Researcher: The target is the bleomycin resistance protein: MATIQFHTVTPILRIFSIPKADEFYLDYLGFTTDWSHRFSPDLPLYRQVSRGGLVLHLSEHHGDGSPGVHVRVTMTGLEAFHAELEGKKYGYLRPGIEEGHAEGAREMAVMDPFGNRITFCEGGES

The starting nanobody is: QVQLQESGGGLVAAGGSLRLSCAASGNVHSILATGWYRQAPGKERELVASILFTGATDYADSVKGRFTISRDNAKNTVYLAMASLKPEDTAVYYCAALVPRSGELDFSNEKYIDYWGQGTQVTVSS

A model of the two together, with the target as the first chain:
Amino acid sequence: MATIQFHTVTPILRIFSIPKADEFYLDYLGFTTDWSHRFSPDLPLYRQVSRGGLVLHLSEHHGDGSPGVHVRVTMTGLEAFHAELEGKKYGYLRPGIEEGHAEGAREMAVMDPFGNRITFCEGGES
Amino acid sequence: QVQLQESGGGLVAAGGSLRLSCAASGNVHSILATGWYRQAPGKERELVASILFTGATDYADSVKGRFTISRDNAKNTVYLAMASLKPEDTAVYYCAALVPRSGELDFSNEKYIDYWGQGTQVTVSS
Repeated sequence: MATIQFHTVTPILRIFSIPKADEFYLDYLGFTTDWSHRFSPDLPLYRQVSRGGLVLHLSEHHGDGSPGVHVRVTMTGLEAFHAELEGKKYGYLRPGIEEGHAEGAREMAVMDPFGNRITFCEGGES
Repeated sequence: QVQLQESGGGLVAAGGSLRLSCAASGNVHSILATGWYRQAPGKERELVASILFTGATDYADSVKGRFTISRDNAKNTVYLAMASLKPEDTAVYYCAALVPRSGELDFSNEKYIDYWGQGTQVTVSS
């Protein structure tokens, strides 16, 4: 009998503009594009982007999800990441580091142009 | 490392229906998209439909509204339900699949197709 093991989760985030997604995920958050797929050039794109151990899928397809998904990501180096984003001057976004759920935890939330939210969390170990 | 086997072809009267199956075996979890091409005598092979690993579907304009692609994950089988068949749909139908790799993949471009089935003949009599 096989043992049940869960390994990773890959969020699929709904997007509505490739140029705007590139500005946010690639230029601002520093992700790289691993691969993209279309049925044909005029049809919706599905794309994998990654940075380090974080993998996201970005989809223009109607059925792949609702806009407004919230994803929480644990990480280390939150202050360095915050400093990186401060230096980039993306639009009017100025995310700050805030106290997280548990004592000692810190987090920083960003919102993409489509209403998807990513909260980067560090610390607060039980 | 993936084998594709089509079935379900045959002779059908115009206006009729037919369902093609594509059973996949081998390293099926690597497949990004599965779909169908067709080739009429004396013509180049043309795109028909695809289904992405997420379940998202797309169709060529010539079959939209008449053909439906679907997948049974338990059987690793993709289906093409063909309705309102016309003599112009007469062709050898090929199952096709591609796997993710760096770059922008385009299911409509045969150079990105990694695996092909042997083909199944569909003949629509007038």

Modeller: All structures and binding effects discussed here are computed, not measured.

Researcher: Numbering sequentially along each chain, the first round is p.Ala33Val in the binder's CDR1, where alanine rests against target His37. What's the predicted binding verdict?

Modeller: Favorable: stronger predicted binding, so this becomes the best design so far. Valine keeps the His37 contact, and its extra methyl groups probably fill the space better. Binder Leu52 and Ala56 also gain contact with target Phe39, while binder Leu47 loses it.

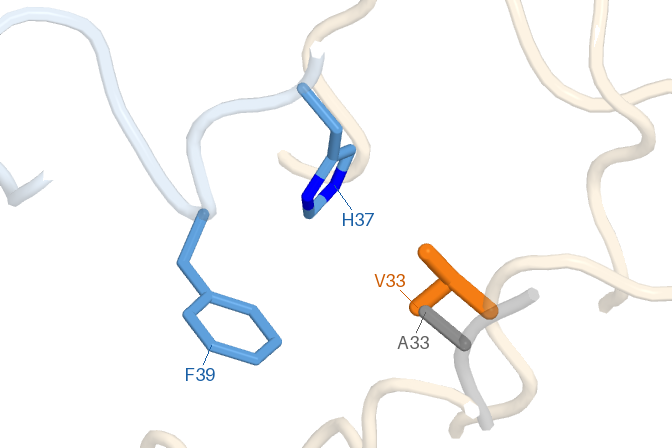
The p.Ala33Val site with target His37 and Phe39; in close-ups the old side chain is gray, the new one orange and target residues blue. Each close-up shows one of several predicted models, with close polar atoms joined by dashes; the text follows the consensus of the predictions, so the two can differ.

Researcher: In CDR3, binder Arg101 only grazes target Asp34 and Trp35. Good or bad for binding: p.Arg101Gln?

Modeller: Neither, by prediction, so arginine stays. Glutamine brushes the same residues, which suggests the positive charge contributes little despite the nearby aspartate.

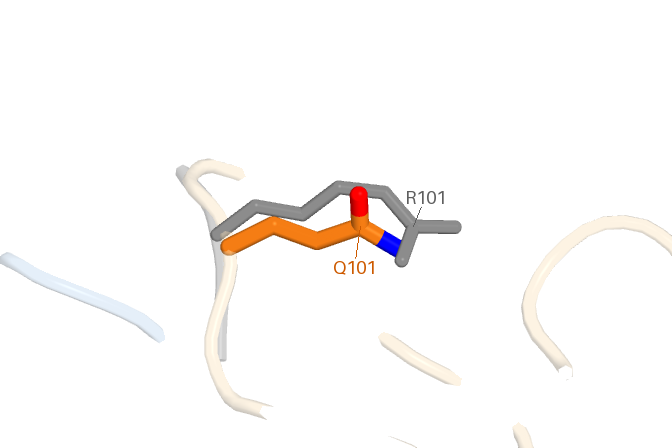
Close-up of p.Arg101Gln, with no target residue near enough to be drawn.

Researcher: Binder Ser50, in CDR2, lies against target Phe39. Should p.Ser50Phe bind worse than the best design so far?

Modeller: Yes, it is predicted to bind far worse, and serine stays. The complex has no reliable modelled arrangement, so there are no new contacts to interpret. A phenyl ring may simply be too large for the space beside Phe39.

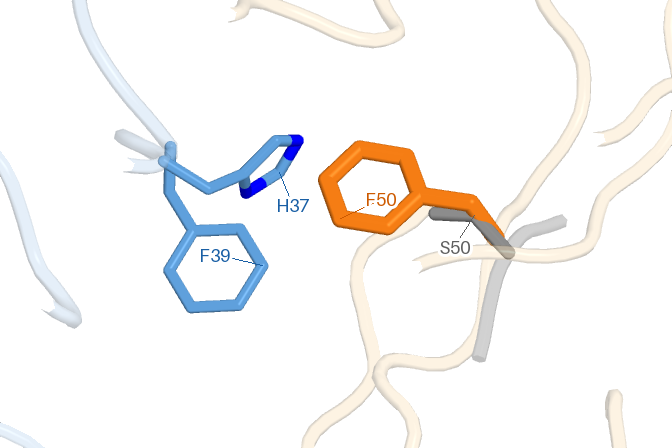
Close-up of p.Ser50Phe with target His37 and Phe39.

Researcher: What's the verdict on p.Leu32Gln? That CDR1 leucine sits against target Trp35 and His37.

Modeller: Strongly unfavorable: much weaker predicted binding, so it is dropped. The variant's placement on the target is too uncertain to read. Leucine offers those aromatic rings a nonpolar surface, and a polar amide is probably costly to bury there.

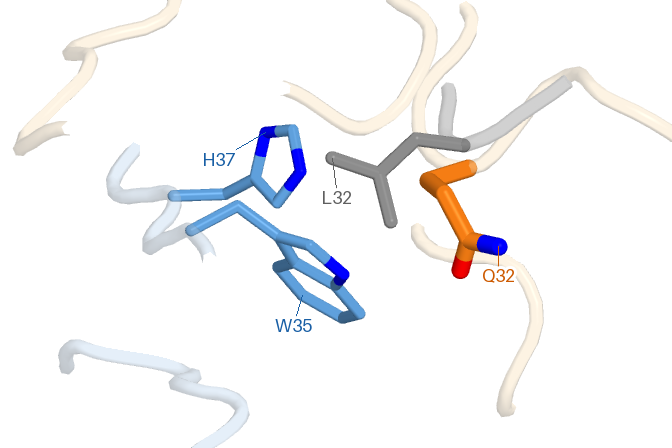
Close-up of p.Leu32Gln with target Trp35 and His37.

Researcher: Binder Ile51, in CDR2, has only slight contact with target Phe39. Is p.Ile51Tyr good or bad for binding?

Modeller: Very bad in the prediction, and it is set aside. Tyrosine makes no consistent target contact, and binder Leu52 and Ala56 lose their hold on Phe39. Position 51 usually points into a nanobody's core, so a bulky ring may distort CDR2 from behind.

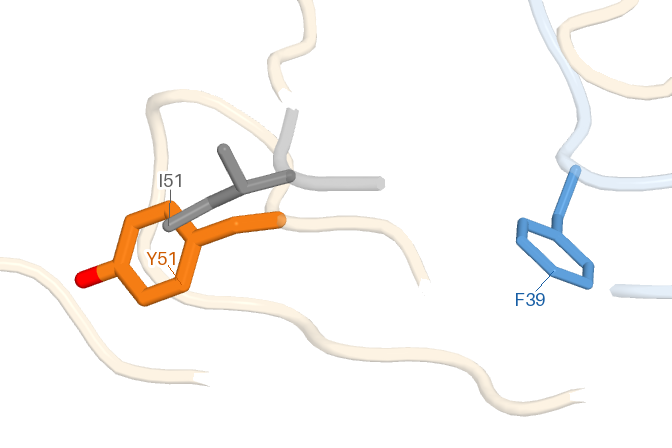
Close-up of p.Ile51Tyr with target Phe39.

Researcher: At that same isoleucine on the fringe of target Phe39, should p.Ile51Met bind worse than the best design so far?

Modeller: No, it is expected to bind about the same, and isoleucine stays. Methionine skims Phe39 much as before. A flexible, nonpolar chain of similar volume can probably fit where the rigid tyrosine ring cannot.

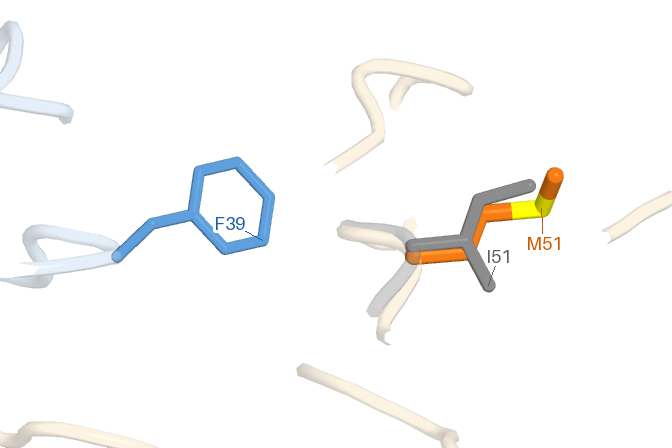
Close-up of p.Ile51Met with target Phe39.

Researcher: Binder Asp58, in CDR2, contacts target Phe39. What's the verdict on p.Asp58Glu?

Modeller: Indifferent: no real change in predicted binding, so aspartate remains. The longer glutamate keeps the charge and reaches target Leu43 as well as Phe39, but the added contact brings no evident benefit.

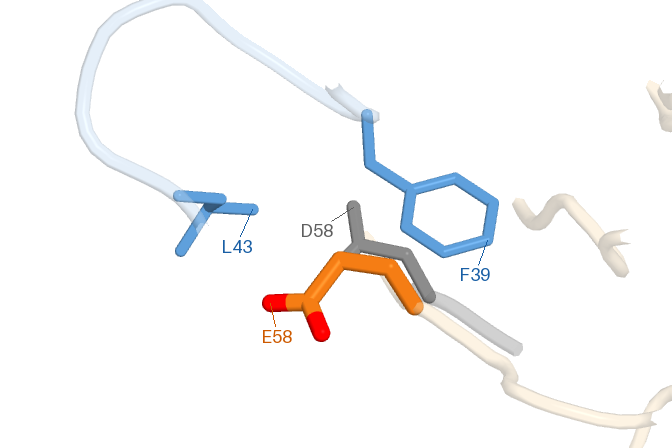
Close-up of p.Asp58Glu with target Phe39 and Leu43.

Researcher: Back at binder Ser50, next to target Phe39, is p.Ser50Arg good or bad?

Modeller: Very bad for predicted binding, and it is discarded. Arginine still meets Phe39, but binder Phe53 loses target Trp35, and binder Glu104 loses both its salt bridge to target Arg38 and its contact with target Leu45. Making room for the long side chain seems to disturb distant parts of the interface.

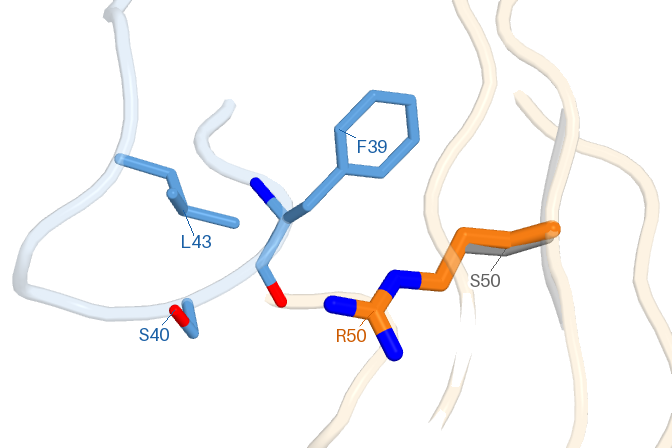
Close-up of p.Ser50Arg with target Phe39, Ser40 and Leu43.

Researcher: Should p.Asp58Ile, replacing the binder aspartate that touches target Phe39, bind worse than the best design so far?

Modeller: Yes, it is predicted to be worse, so we keep aspartate. Isoleucine touches target Phe39 and Leu43, as glutamate does. However, binder Ala56 trades Phe39 for target His61, and the links from binder Phe53 to target Trp35 and binder Glu104 to target Arg38 disappear. The position may prefer an acidic side chain or dislike branching near the backbone, even with hydrophobic neighbors.

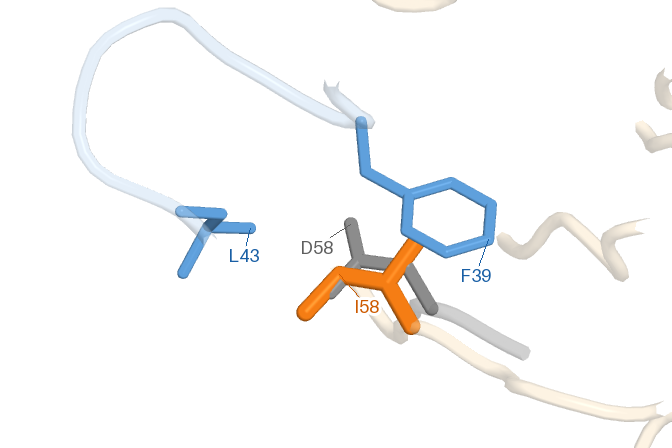
Close-up of p.Asp58Ile with target Phe39 and Leu43.

Researcher: What's the verdict on p.Ser50Ile, again at the binder serine beside target Phe39?

Modeller: Strongly unfavorable: much weaker predicted binding, and serine is retained. No dependable binding geometry emerges. Aromatic, charged and aliphatic replacements all fare poorly here, and all are larger than serine, which points to limited room.

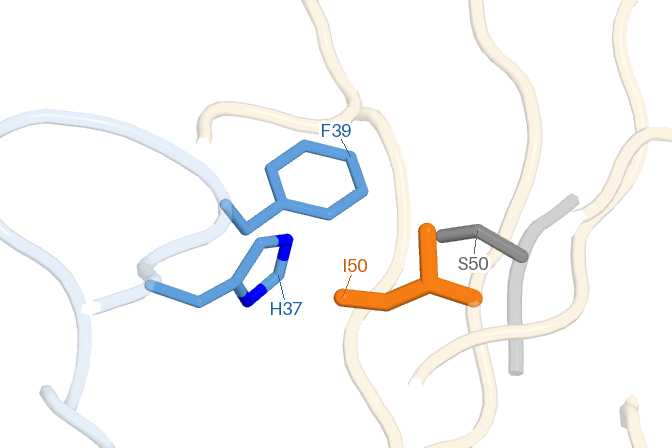
Close-up of p.Ser50Ile with target His37 and Phe39.

Researcher: Binder Leu98, in CDR3, has no persistent target contact in the best design so far. Good or bad: p.Leu98Pro?

Modeller: Neither good nor bad in the prediction, so leucine stays. Proline makes no lasting contact either. Elsewhere, binder Leu47 regains target Phe39 while binder Leu52 and Ala56 lose it, among other shifts. Losing those particular contacts therefore need not be costly.

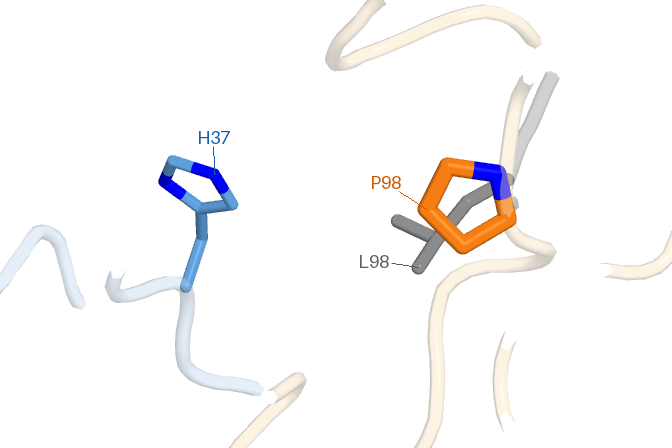
Close-up of p.Leu98Pro with target His37.

Researcher: Binder Leu52, in CDR2, nestles among target His37, Phe39 and Tyr46. Should p.Leu52Ile bind worse than the best design so far?

Modeller: Yes, far worse by prediction, and it is not carried forward. Of those rings, isoleucine reaches only Tyr46. Binder Phe53 also loses target Trp35, and a hydrogen bond gained between binder Thr54 and target Asp64 does not compensate. Isoleucine is the same size as leucine but branches closer to the backbone, so shape probably matters here as well as hydrophobicity.

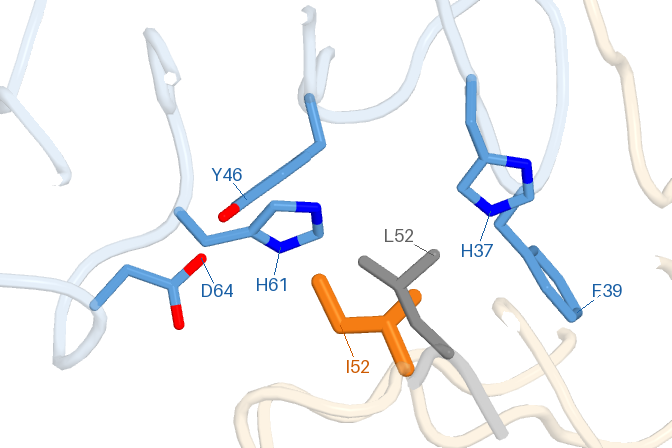
Close-up of p.Leu52Ile with target His37, Phe39, Tyr46, His61 and Asp64.

Researcher: What's the verdict on p.Thr57Asp? This CDR2 threonine makes only glancing contact with target Phe39.

Modeller: Indifferent: predicted binding is essentially unchanged, and threonine stays. Aspartate is just as peripheral to Phe39. The side chain probably faces solvent, where a charge is easily tolerated.

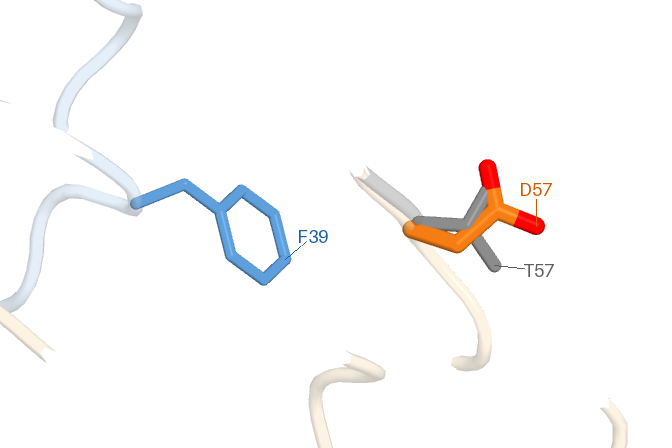
Close-up of p.Thr57Asp with target Phe39.

Researcher: Binder Asp106, in CDR3, lightly skirts the target stretch from His37 to Pro41. Good or bad for binding: p.Asp106Gln?

Modeller: Good, according to the prediction, and it joins Val33 in the new best design so far. Glutamine settles against target Pro41. Binder Phe107 gains a backbone hydrogen bond to target His37, and binder Ser108 gains a hydrogen bond to the backbone of target Phe39. A longer, neutral side chain may cover the proline ring better and let the loop sit more snugly.

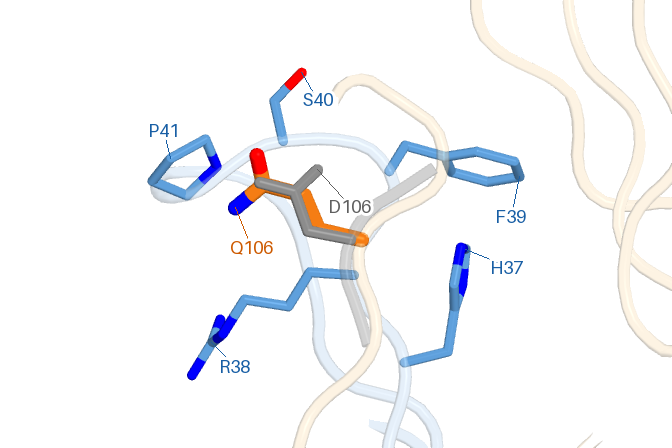
Close-up of p.Asp106Gln with target His37, Arg38, Phe39, Ser40 and Pro41.

Researcher: Binder Pro100, also in CDR3, leans on target Trp35. Should p.Pro100Trp bind worse than that updated design?

Modeller: Yes, it is expected to bind worse, so proline stays. Tryptophan still touches Trp35, and binder Leu52 picks up target His37, so the contacts don't explain the decline. Proline's rigidity may help hold the loop in shape.

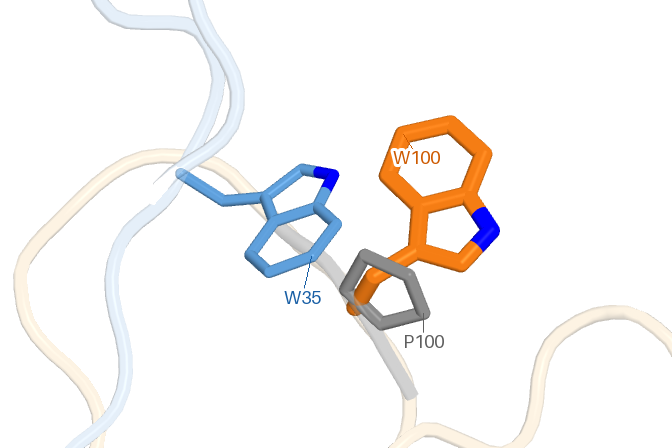
Close-up of p.Pro100Trp with target Trp35.

Researcher: What's the verdict on p.Leu32Phe, at the binder leucine that meets target Trp35 and His37?

Modeller: Unfavorable: weaker predicted binding, and leucine is kept. Phenylalanine touches the same residues, and the penalty is milder than with glutamine. Staying nonpolar seems to help, but a flat ring probably fits less well than leucine.

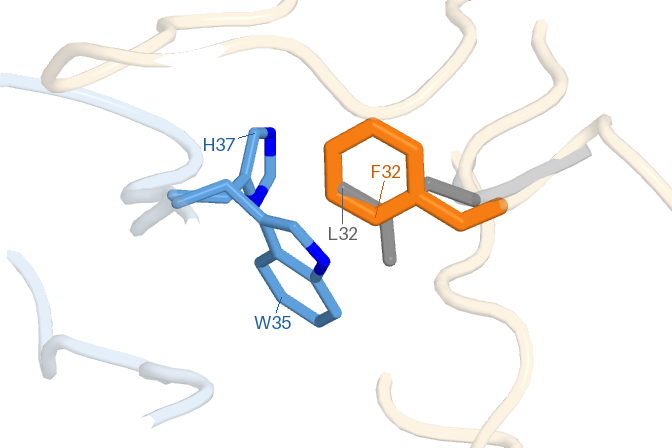
Close-up of p.Leu32Phe with target Trp35 and His37.

Researcher: Which design comes out best overall?

Modeller: The one carrying p.Ala33Val/p.Asp106Gln. It is predicted to bind far better than the starting nanobody, although its modelled interface is only moderately certain.

Its sequence is: QVQLQESGGGLVAAGGSLRLSCAASGNVHSILVTGWYRQAPGKERELVASILFTGATDYADSVKGRFTISRDNAKNTVYLAMASLKPEDTAVYYCAALVPRSGELQFSNEKYIDYWGQGTQVTVSS

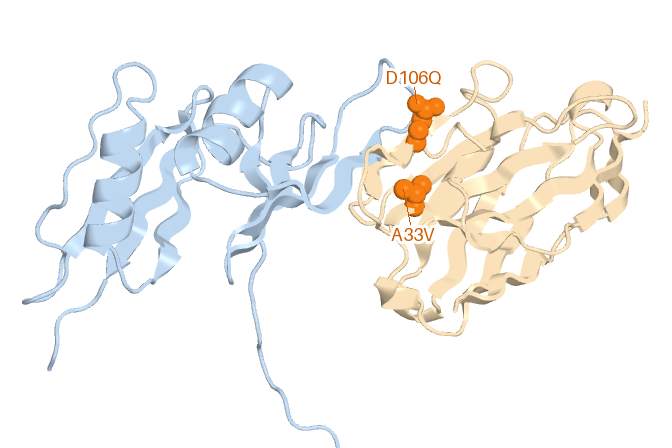
The whole final complex, with the target pale blue, the binder pale orange and the side chains that differ from the start as orange spheres.

Researcher: What does this target want from a binder?

Modeller: The predictions favor well-fitted, mostly nonpolar side chains against the target's aromatic patch of Trp35, His37, Phe39 and Tyr46. On the binder, that means leucine at 32 and 52, valine at 33, proline at 100 and a small residue, serine, at 50. Binder Phe53 also meets target Trp35, Tyr46 and His57, though no substitution tests it.

Alongside this patch, binder Gly103, Leu105, Phe107 and Ser108 form backbone hydrogen bonds along target Ser36 to Phe39, and binder Glu104 makes a salt bridge with target Arg47. These positions are also untested, but within that stretch of the binder, glutamine is favored over aspartate at 106, beside target Pro41.

Binder positions 57, 98 and 101 tolerate the substitutions tried, as do 51 with methionine and 58 with glutamate. The predictions argue against enlarging Ser50, putting a polar residue at 32, adding aromatic bulk at 32, 51 or 100, and using isoleucine at 52 or 58.